Biochemist: What are we starting from, and how does it sit on the target?

The target is an NlpC/P60 domain-containing protein from Limnobacter: MGNQFLENSGQGIVAESMRVYQLVDGRKYIWGGKTLDGFDCSGFVGYVFSNLFPEKKSHFLTDVQGFINSKLFETVDVARPGDIIVFPSVDGFVNHIGIVVDDERWIGSQSSTGVAYVKFSNRFWGKRRHYFRRLITYSAQSISSYTSNVSFSHV

The starting design is an 87-residue minibinder: SLIETLIRMAEDAGEEDRQDVLENVKAALRQLEAEGGSGEGEAYRQALIRAQRTFIRLFEEADAQKQQRVIDRFIRFLRRLLARINQ

The predicted pose of the binder on its target:
Amino acid sequence: MGNQFLENSGQGIVAESMRVYQLVDGRKYIWGGKTLDGFDCSGFVGYVFSNLFPEKKSHFLTDVQGFINSKLFETVDVARPGDIIVFPSVDGFVNHIGIVVDDERWIGSQSSTGVAYVKFSNRFWGKRRHYFRRLITYSAQSISSYTSNVSFSHV
Amino acid sequence: SLIETLIRMAEDAGEEDRQDVLENVKAALRQLEAEGGSGEGEAYRQALIRAQRTFIRLFEEADAQKQQRVIDRFIRFLRRLLARINQ
């Protein structure tokens, strides 16, 4: 069993983000952080997507602008679980990114909290300009998906 | 405008958002310093730069109990500055 059958699955992305959250609950935000020792915002998102899609790992080891520009995502009007939420840098604001969990919440690594759930009704985040992007599924012959399987630890 | 955005951001923050307010004020200050001033708006630009620098210093020196007062003073200064600009 591999994570390939969960590729582009919103529920698979949510499940992985929640699993990573359990591993780092209580850890602080680390600027430039990309590991379980502590994440910045894009480090958390990249870690989740890299685990699920290892054949595309280099595309997810990036900053917020990289996710904004990525051809692996399309901008969507209505959020679904597993979409990324993007807060662009406008008027000097720091850009930010997280993962939509459900119709009430997203999860991300914030300077104030480390990795945490945030309600869409949160006044600070919810009133900031933001939009959503969704991982695009491309038909591929499939393949030898065993080499892209992320469902088990490699040692 | 940047002043209006800073006011709204600071007003909407709860305790769980204060460090993110600080980080956004720092980012706004860096951008404002980099853009440079021109002409008749320069006095207002410099006043805003000084206000942001003062906010950052006072906020970083404050314990959690005082941080809300630092934010509230920043909002009041920004509202006064905005009013002068709109005259």
């Amino acid at each position: 069993m591999g994570n390939q059958f969960l590729e582009n699955s919103g529920q698979g992305i949510v499940a992985e983000s929640m699993r990573v959250y359990q591993l780092v609950d209580g850890r602080k935000y680390i600027w430039g952080g990309k590991t379980l020792d502590g994440f910045d915002c894009s480090g958390f998102v990249g870690y989740v997507f890299s685990n699920l899609f290892p054949e595309k790992k280099s595309h997810f080891l990036t900053d917020v602008q990289g996710f904004i520009n990525s051809k692996l995502f399309e901008t969507v009007d209505v959020a679904r679980p597993g979409d990324i939420i993007v807060f662009p840098s406008v008027d000097g604001f720091v850009n930010h990114i997280g993962i939509v969990v459900d119709d009430e919440r997203w999860i991300g690594s914030q300077s104030s909290t480390g990795v945490a759930y945030v309600k869409f009704s949160n006044r600070f985040w919810g009133k900031r300009r933001h939009y959503f992007r969704r991982l695009i599924t491309y038909s591929a012959q499939s393949i030898s998906s065993y080499t892209s399987n992320v469902s088990f630890s490699h040692v | 405008s940047l002043i209006e955005t800073l006011i709204r951001m600071a007003e909407d923050a709860g305790e769980e958002d204060r460090q993110d307010v600080l980080e956004n004020v720092k980012a706004a200050l860096r951008q404002l310093e980099a853009e440079g001033g021109s002409g008749e708006g320069e006095a207002y630009r410099q006043a805003l730069i000084r206000a942001q620098r003062t906010f950052i210093r006072l906020f970083e020196e404050a314990d959690a109990q005082k941080q809300q007062r630092v934010i509230d003073r920043f909002i009041r200064f920004l509202r006064r500055l905005l009013a002068r600009i709109n005259q």

Structural biologist: All structures and binding outcomes here are computed, not measured. The binder's first helix lays T5 and M9 against target F93, with M9 also reaching target F124, while D12 pairs with target R123 and K127. The following loop and the start of the second helix meet target S111, S112, F124 and W125. Farther along, that helix runs past the target loop from G92 to V94. This design is our reference until another ranks above it.

Biochemist: Characterise the binding outcome of E16N/D20S.

Structural biologist: Severely impaired binding is predicted. In the reference, binder loop residue E16 makes a backbone hydrogen bond to target S112. D20, on the second helix, hydrogen bonds with target S111 and S112 and rests against F124 and W125. The variant has no reliable placement. Serine may be too short to replace D20, but both mutations also remove a charge, and either could be responsible.

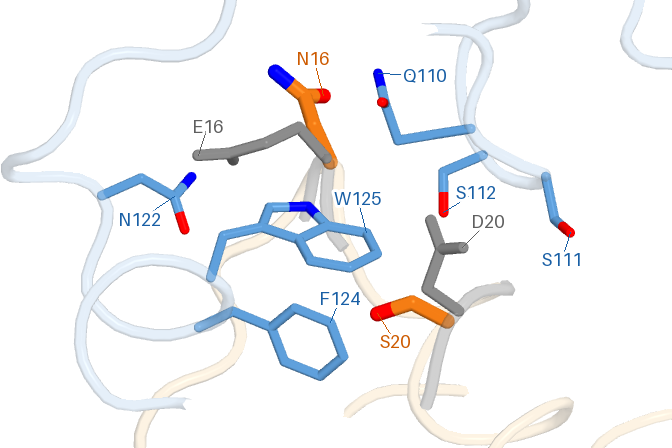
E16N/D20S overlaid on the reference pose near target S111, S112, F124 and W125, with old side chains gray, new ones orange and target residues blue. These views use one predicted model apiece and draw its polar contacts as dashes; the text follows the consensus of the predictions, so the two can differ.

Biochemist: D12G/A27V and the reference bind about equally. True or false?

Structural biologist: False; the variant is predicted to bind far worse. Glycine removes the carboxylate that forms salt bridges with target R123 and K127, and may loosen the first helix. A27, on the second, only grazes target G92 and V94. With no trustworthy pose to inspect, I suspect the lost bridges but cannot clear the valine.

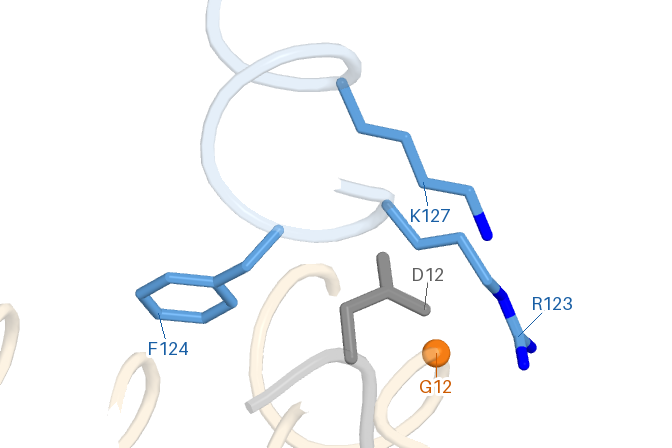
D12G beside target R123, F124 and K127.

Biochemist: How does M9V/N24E look for binding?

Structural biologist: Poor; predicted binding deteriorates sharply. Binder M9 spans target F93 and F124, while N24 lies against F93 and hydrogen bonds to the V94 backbone. The new contacts are uncertain, but valine lacks methionine's reach, and glutamate replaces a neutral amide with a charge beside an aromatic ring.

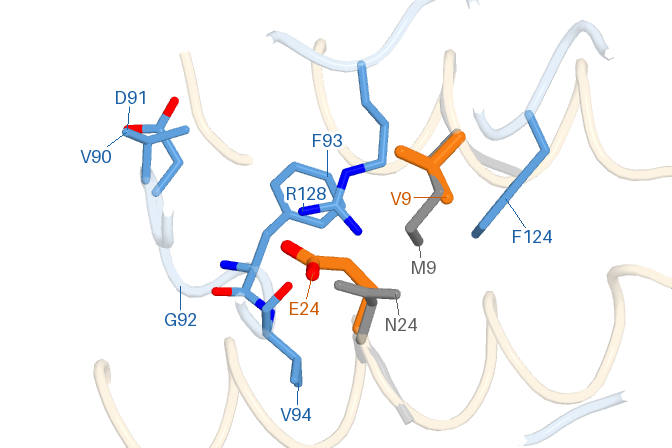
M9V/N24E overlaid on the reference pose near target F93, V94 and F124.

Biochemist: State how D17S/Q19N alters the interaction.

Structural biologist: The modelled interaction is greatly diminished. Binder loop residue D17 normally leans on target F124, and Q19, early in the second helix, fits against target S111 and S112. Both replacements are shorter and might leave that corner underfilled, though no dependable pose confirms it.

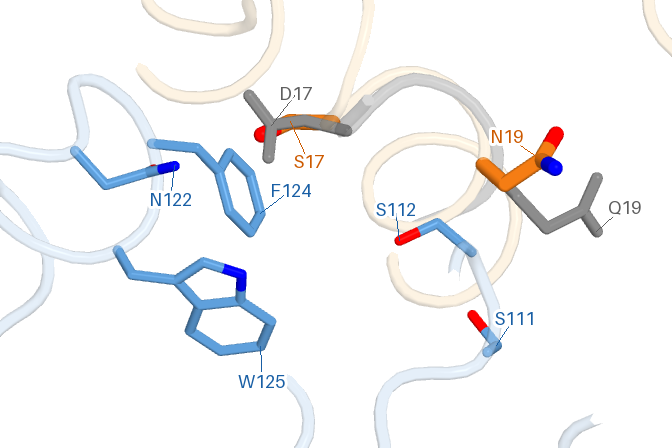
D17S/Q19N with target S111, S112 and F124.

Biochemist: What is the binding outcome of N24L/A28V?

Structural biologist: Heavily impaired, in the prediction, with no settled pose. Leucine cannot reproduce N24's hydrogen bond to the target V94 backbone. Binder A28 sits close enough to target G92 for their backbones to hydrogen bond, so a branched valine could crowd that approach.

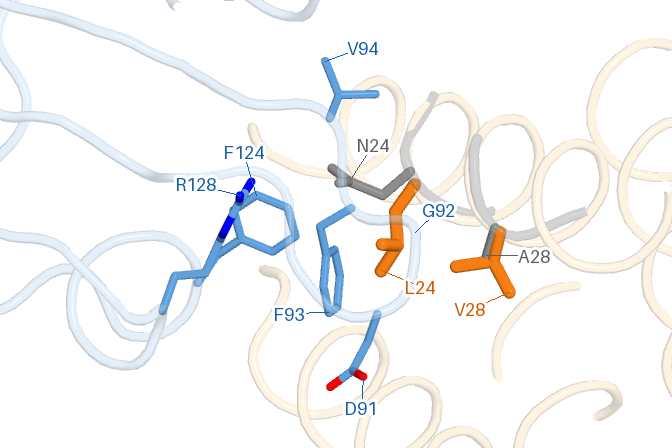
N24L/A28V overlaid on the reference pose near target G92, F93 and V94.

Biochemist: True or false: D17P/Q19K binds about as well as the reference?

Structural biologist: False; its computed binding is much worse. The old contacts are again with target F124, S111 and S112, and the new ones cannot be assigned. Proline may distort the binder loop, while lysine brings a charge to where a neutral amide meets the serines.

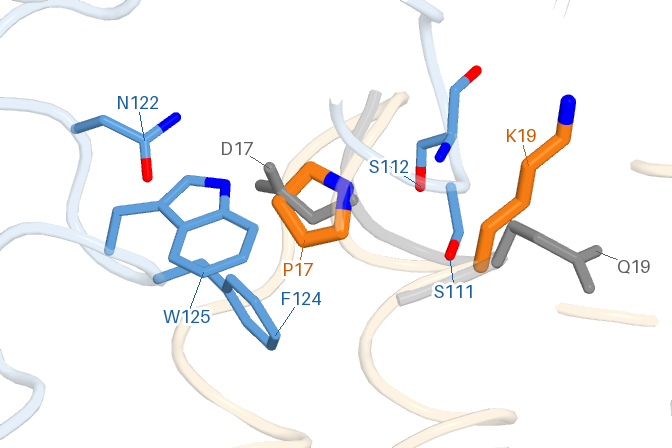
D17P/Q19K overlaid on the reference pose near target S111, S112 and F124.

Biochemist: How does D12W/N24E look?

Structural biologist: Poor; expected binding falls steeply, and the placement is unresolved. Tryptophan cannot form D12's salt bridges with target R123 and K127. Glutamate, unlike N24, has no side-chain hydrogen bond donor to offer the target backbone at V94. Either change might suffice.

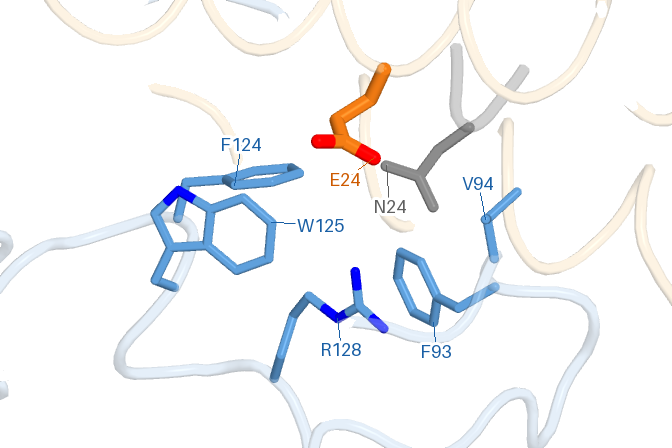
N24E among target F93, V94 and F124.

Biochemist: How does E11A/D17Q alter the interaction?

Structural biologist: The predicted interaction is enhanced. Position 11 on the first helix only brushes target R123 before and after, and Q17 keeps D17's contact with target F124. Elsewhere, binder L6 and A28 gain packing against target F93, and E16 against target T113, although D20 loses its S111 contacts and a backbone hydrogen bond to S112. A neutral amide may suit the F124 ring better than a carboxylate, but the mutations are not separated here. Both carry forward in the new reference.

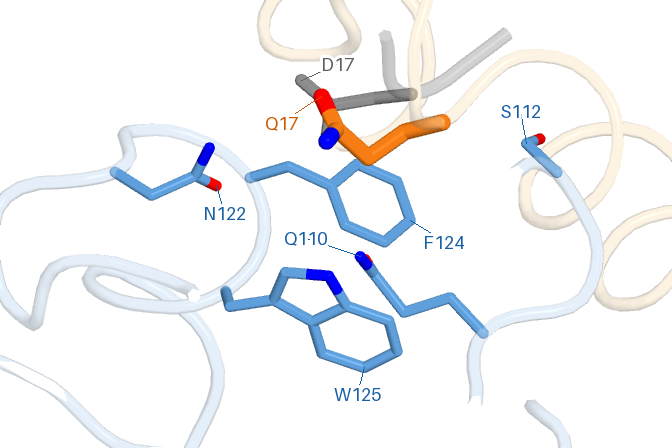
D17Q near target Q110, S112, F124 and W125.

Biochemist: Characterise the outcome of Q31R.

Structural biologist: Essentially unchanged binding is predicted. In this reference, Q31 on the second helix only skims target G92. Arginine skims both D91 and G92 without forming a salt bridge. Binder D20 gains a hydrogen bond to target S112, to no evident benefit, and the reference stays.

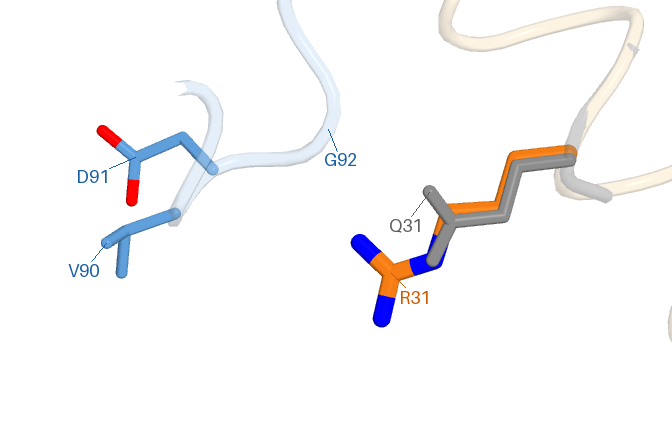
Q31R beside target V90, D91 and G92.

Biochemist: D12I/E23K and the reference bind about equally. True or false?

Structural biologist: False; the variant is modelled as far worse, with no credible pose. Isoleucine gives up the salt bridges to target R123 and K127. E23 on the second helix has only glancing contact with target V94 and S111, but reversing its charge could add to the cost.

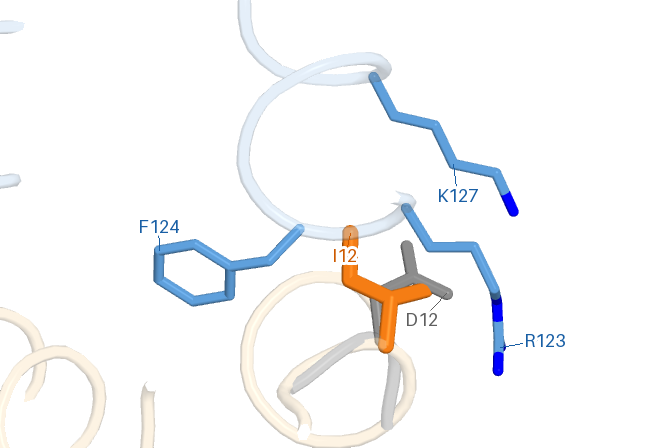
D12I overlaid on the reference pose near target R123, F124 and K127.

Biochemist: How does E16Y/E23M look for binding?

Structural biologist: Poor; predicted binding drops a long way. Binder E16 rests on target T113 and makes a backbone hydrogen bond to S112, while E23 hardly reaches the target. The variant cannot be placed reliably. Tyrosine may fit the loop badly, or larger, less polar groups may not suit this hydroxyl-rich edge.

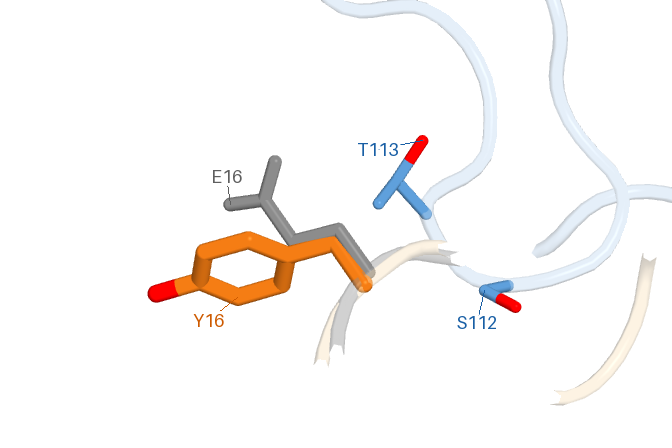
E16Y overlaid on the reference pose near target S112 and T113.

Biochemist: State what R8E/Q31R does to the interaction.

Structural biologist: The computed interaction is enhanced. R8 on the first helix has no persistent target contact, whereas E8 just reaches target K127. R31 now packs against target D91. Binder A11 gains a backbone hydrogen bond to target R123, and D20 gains hydrogen bonding to target S112. Both mutations put opposite charges near each other. Since Q31R alone makes little difference, R8E probably supplies the gain, by itself or together with R31. This becomes the reference.

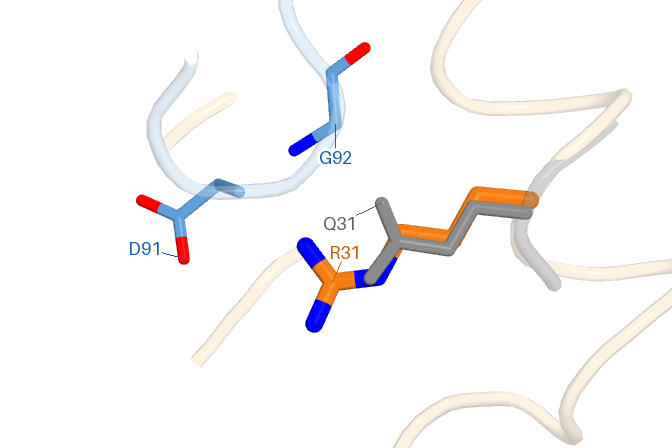
Q31R with target D91 and G92.

Biochemist: What is the outcome of M9F/A13S?

Structural biologist: Strongly impaired binding is predicted, with no clear pose. Binder M9 fits against target F93 and F124, and loop residue A13 also touches F124. A rigid ring may not fit where flexible methionine does, and serine adds a hydroxyl to a nonpolar contact.

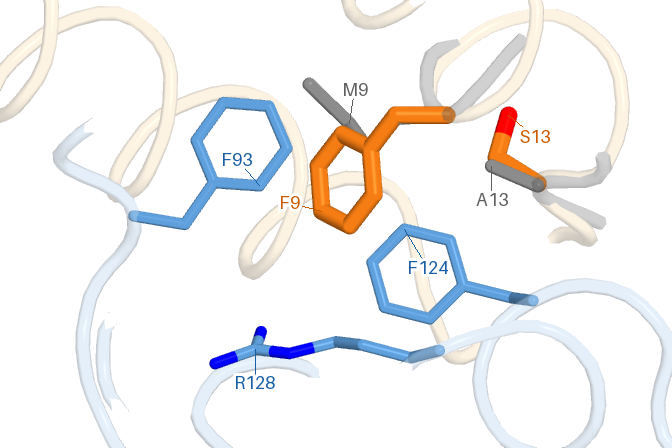
M9F/A13S overlaid on the reference pose near target F93, F124 and R128.

Biochemist: True or false: E23D binds about as well as the reference?

Structural biologist: False; it is predicted to bind better. Where E23 merely brushes target V94 and S111, D23 hydrogen bonds to S111. Binder D20 also gains a bond to that serine, though A11 loses its backbone bond to target R123. The charge is the same, so the shorter side chain probably positions the carboxylate better. D23 joins the reference.

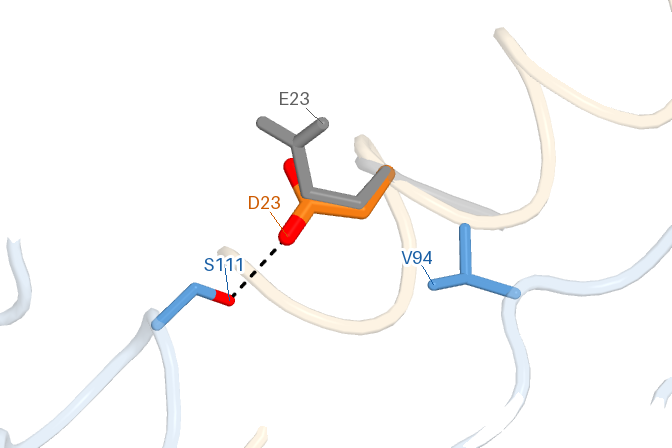
E23D beside target V94 and S111.

Biochemist: How does D20E/N24S look?

Structural biologist: Poor; modelled binding deteriorates greatly. E20 still lies against target F124 and W125, but trades D20's hydrogen bond network with S111 and S112 for packing on S111 and a bond to its backbone. S24 keeps contact with target F93 but loses the V94 backbone bond. Binder T5 also lets go of target D91, and L6 of F93. New links from binder E8, Q17 and R18 to target K127, Q110 and S112, respectively, do not compensate. The altered lengths seem to shift the whole fit.

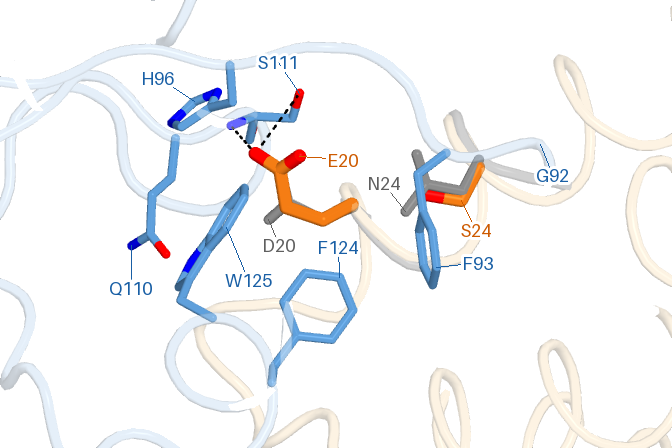
D20E/N24S among target F93, S111, F124 and W125.

Biochemist: State how D12Y alters the interaction.

Structural biologist: The predicted interaction is greatly diminished. Tyrosine still lies against target R123 and K127, but the salt bridges are gone. Binder D20 also loses its hydrogen bond to target S111 and its contact with W125. This lone mutation suggests that packing cannot replace the charge at position 12, consistent with the designs carrying glycine, tryptophan or isoleucine there.

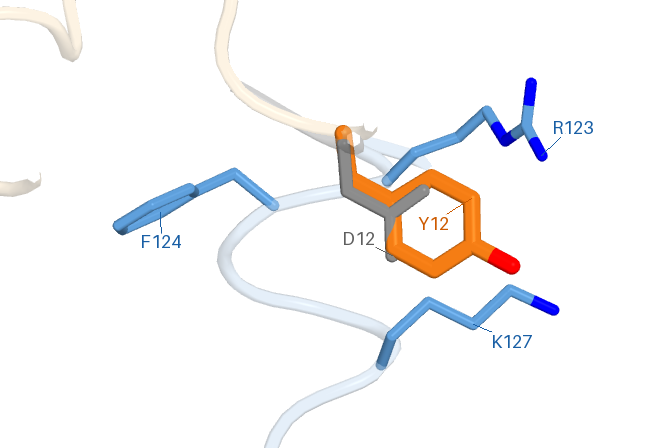
D12Y with target R123, F124 and K127.

Biochemist: Characterise the binding outcome of L2I/A11E.

Structural biologist: Improved binding is predicted. Near the start of the first helix, I2 settles against target D91, which L2 only grazes. Position 11 returns to glutamate and still scarcely meets target R123, while binder E8 gains a salt bridge with target K127. Closer packing or extra negative charge near the basic patch could explain the gain. Both mutations are kept.

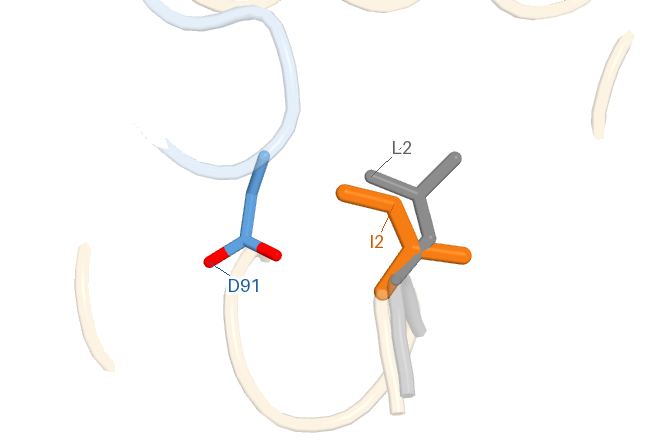
L2I beside target D91.

Biochemist: Which design ranks best overall?

Structural biologist: That last one, with predicted binding far better than the start. It carries L2I/R8E/D17Q/E23D/Q31R: SIIETLIEMAEDAGEEQRQDVLDNVKAALRRLEAEGGSGEGEAYRQALIRAQRTFIRLFEEADAQKQQRVIDRFIRFLRRLLARINQ

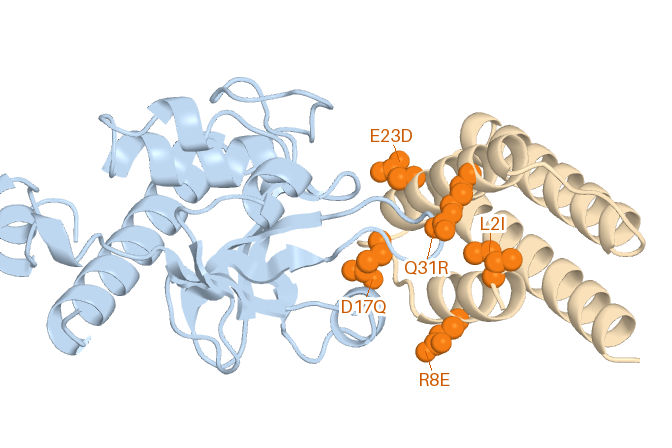
The whole final complex, with the target pale blue, the binder pale orange and side chains that differ from the start as orange spheres.

Biochemist: So what does this target want from a binder?

Structural biologist: The predictions favor acidic side chains facing target R123 and K127, above all binder D12, supported by E8. Over target F93 and F124, they favor a close, uncharged surface: flexible M9, small A13, A27 and A28, and T5, L6 and Q17 around them. At target S111 and S112, they favor short carboxylates at binder positions 20 and 23, with E16 and Q19 alongside. Binder N24 supplies an amide for the target V94 backbone, while I2 and R31 lie against target D91, though neither has a demonstrated benefit alone.

The clearest thing to avoid is losing the charge at position 12. The predictions also disfavor designs that resize D20, replace N24 or M9, enlarge A13 or A28, or disturb E16 and Q19, although those warnings all come from paired mutations.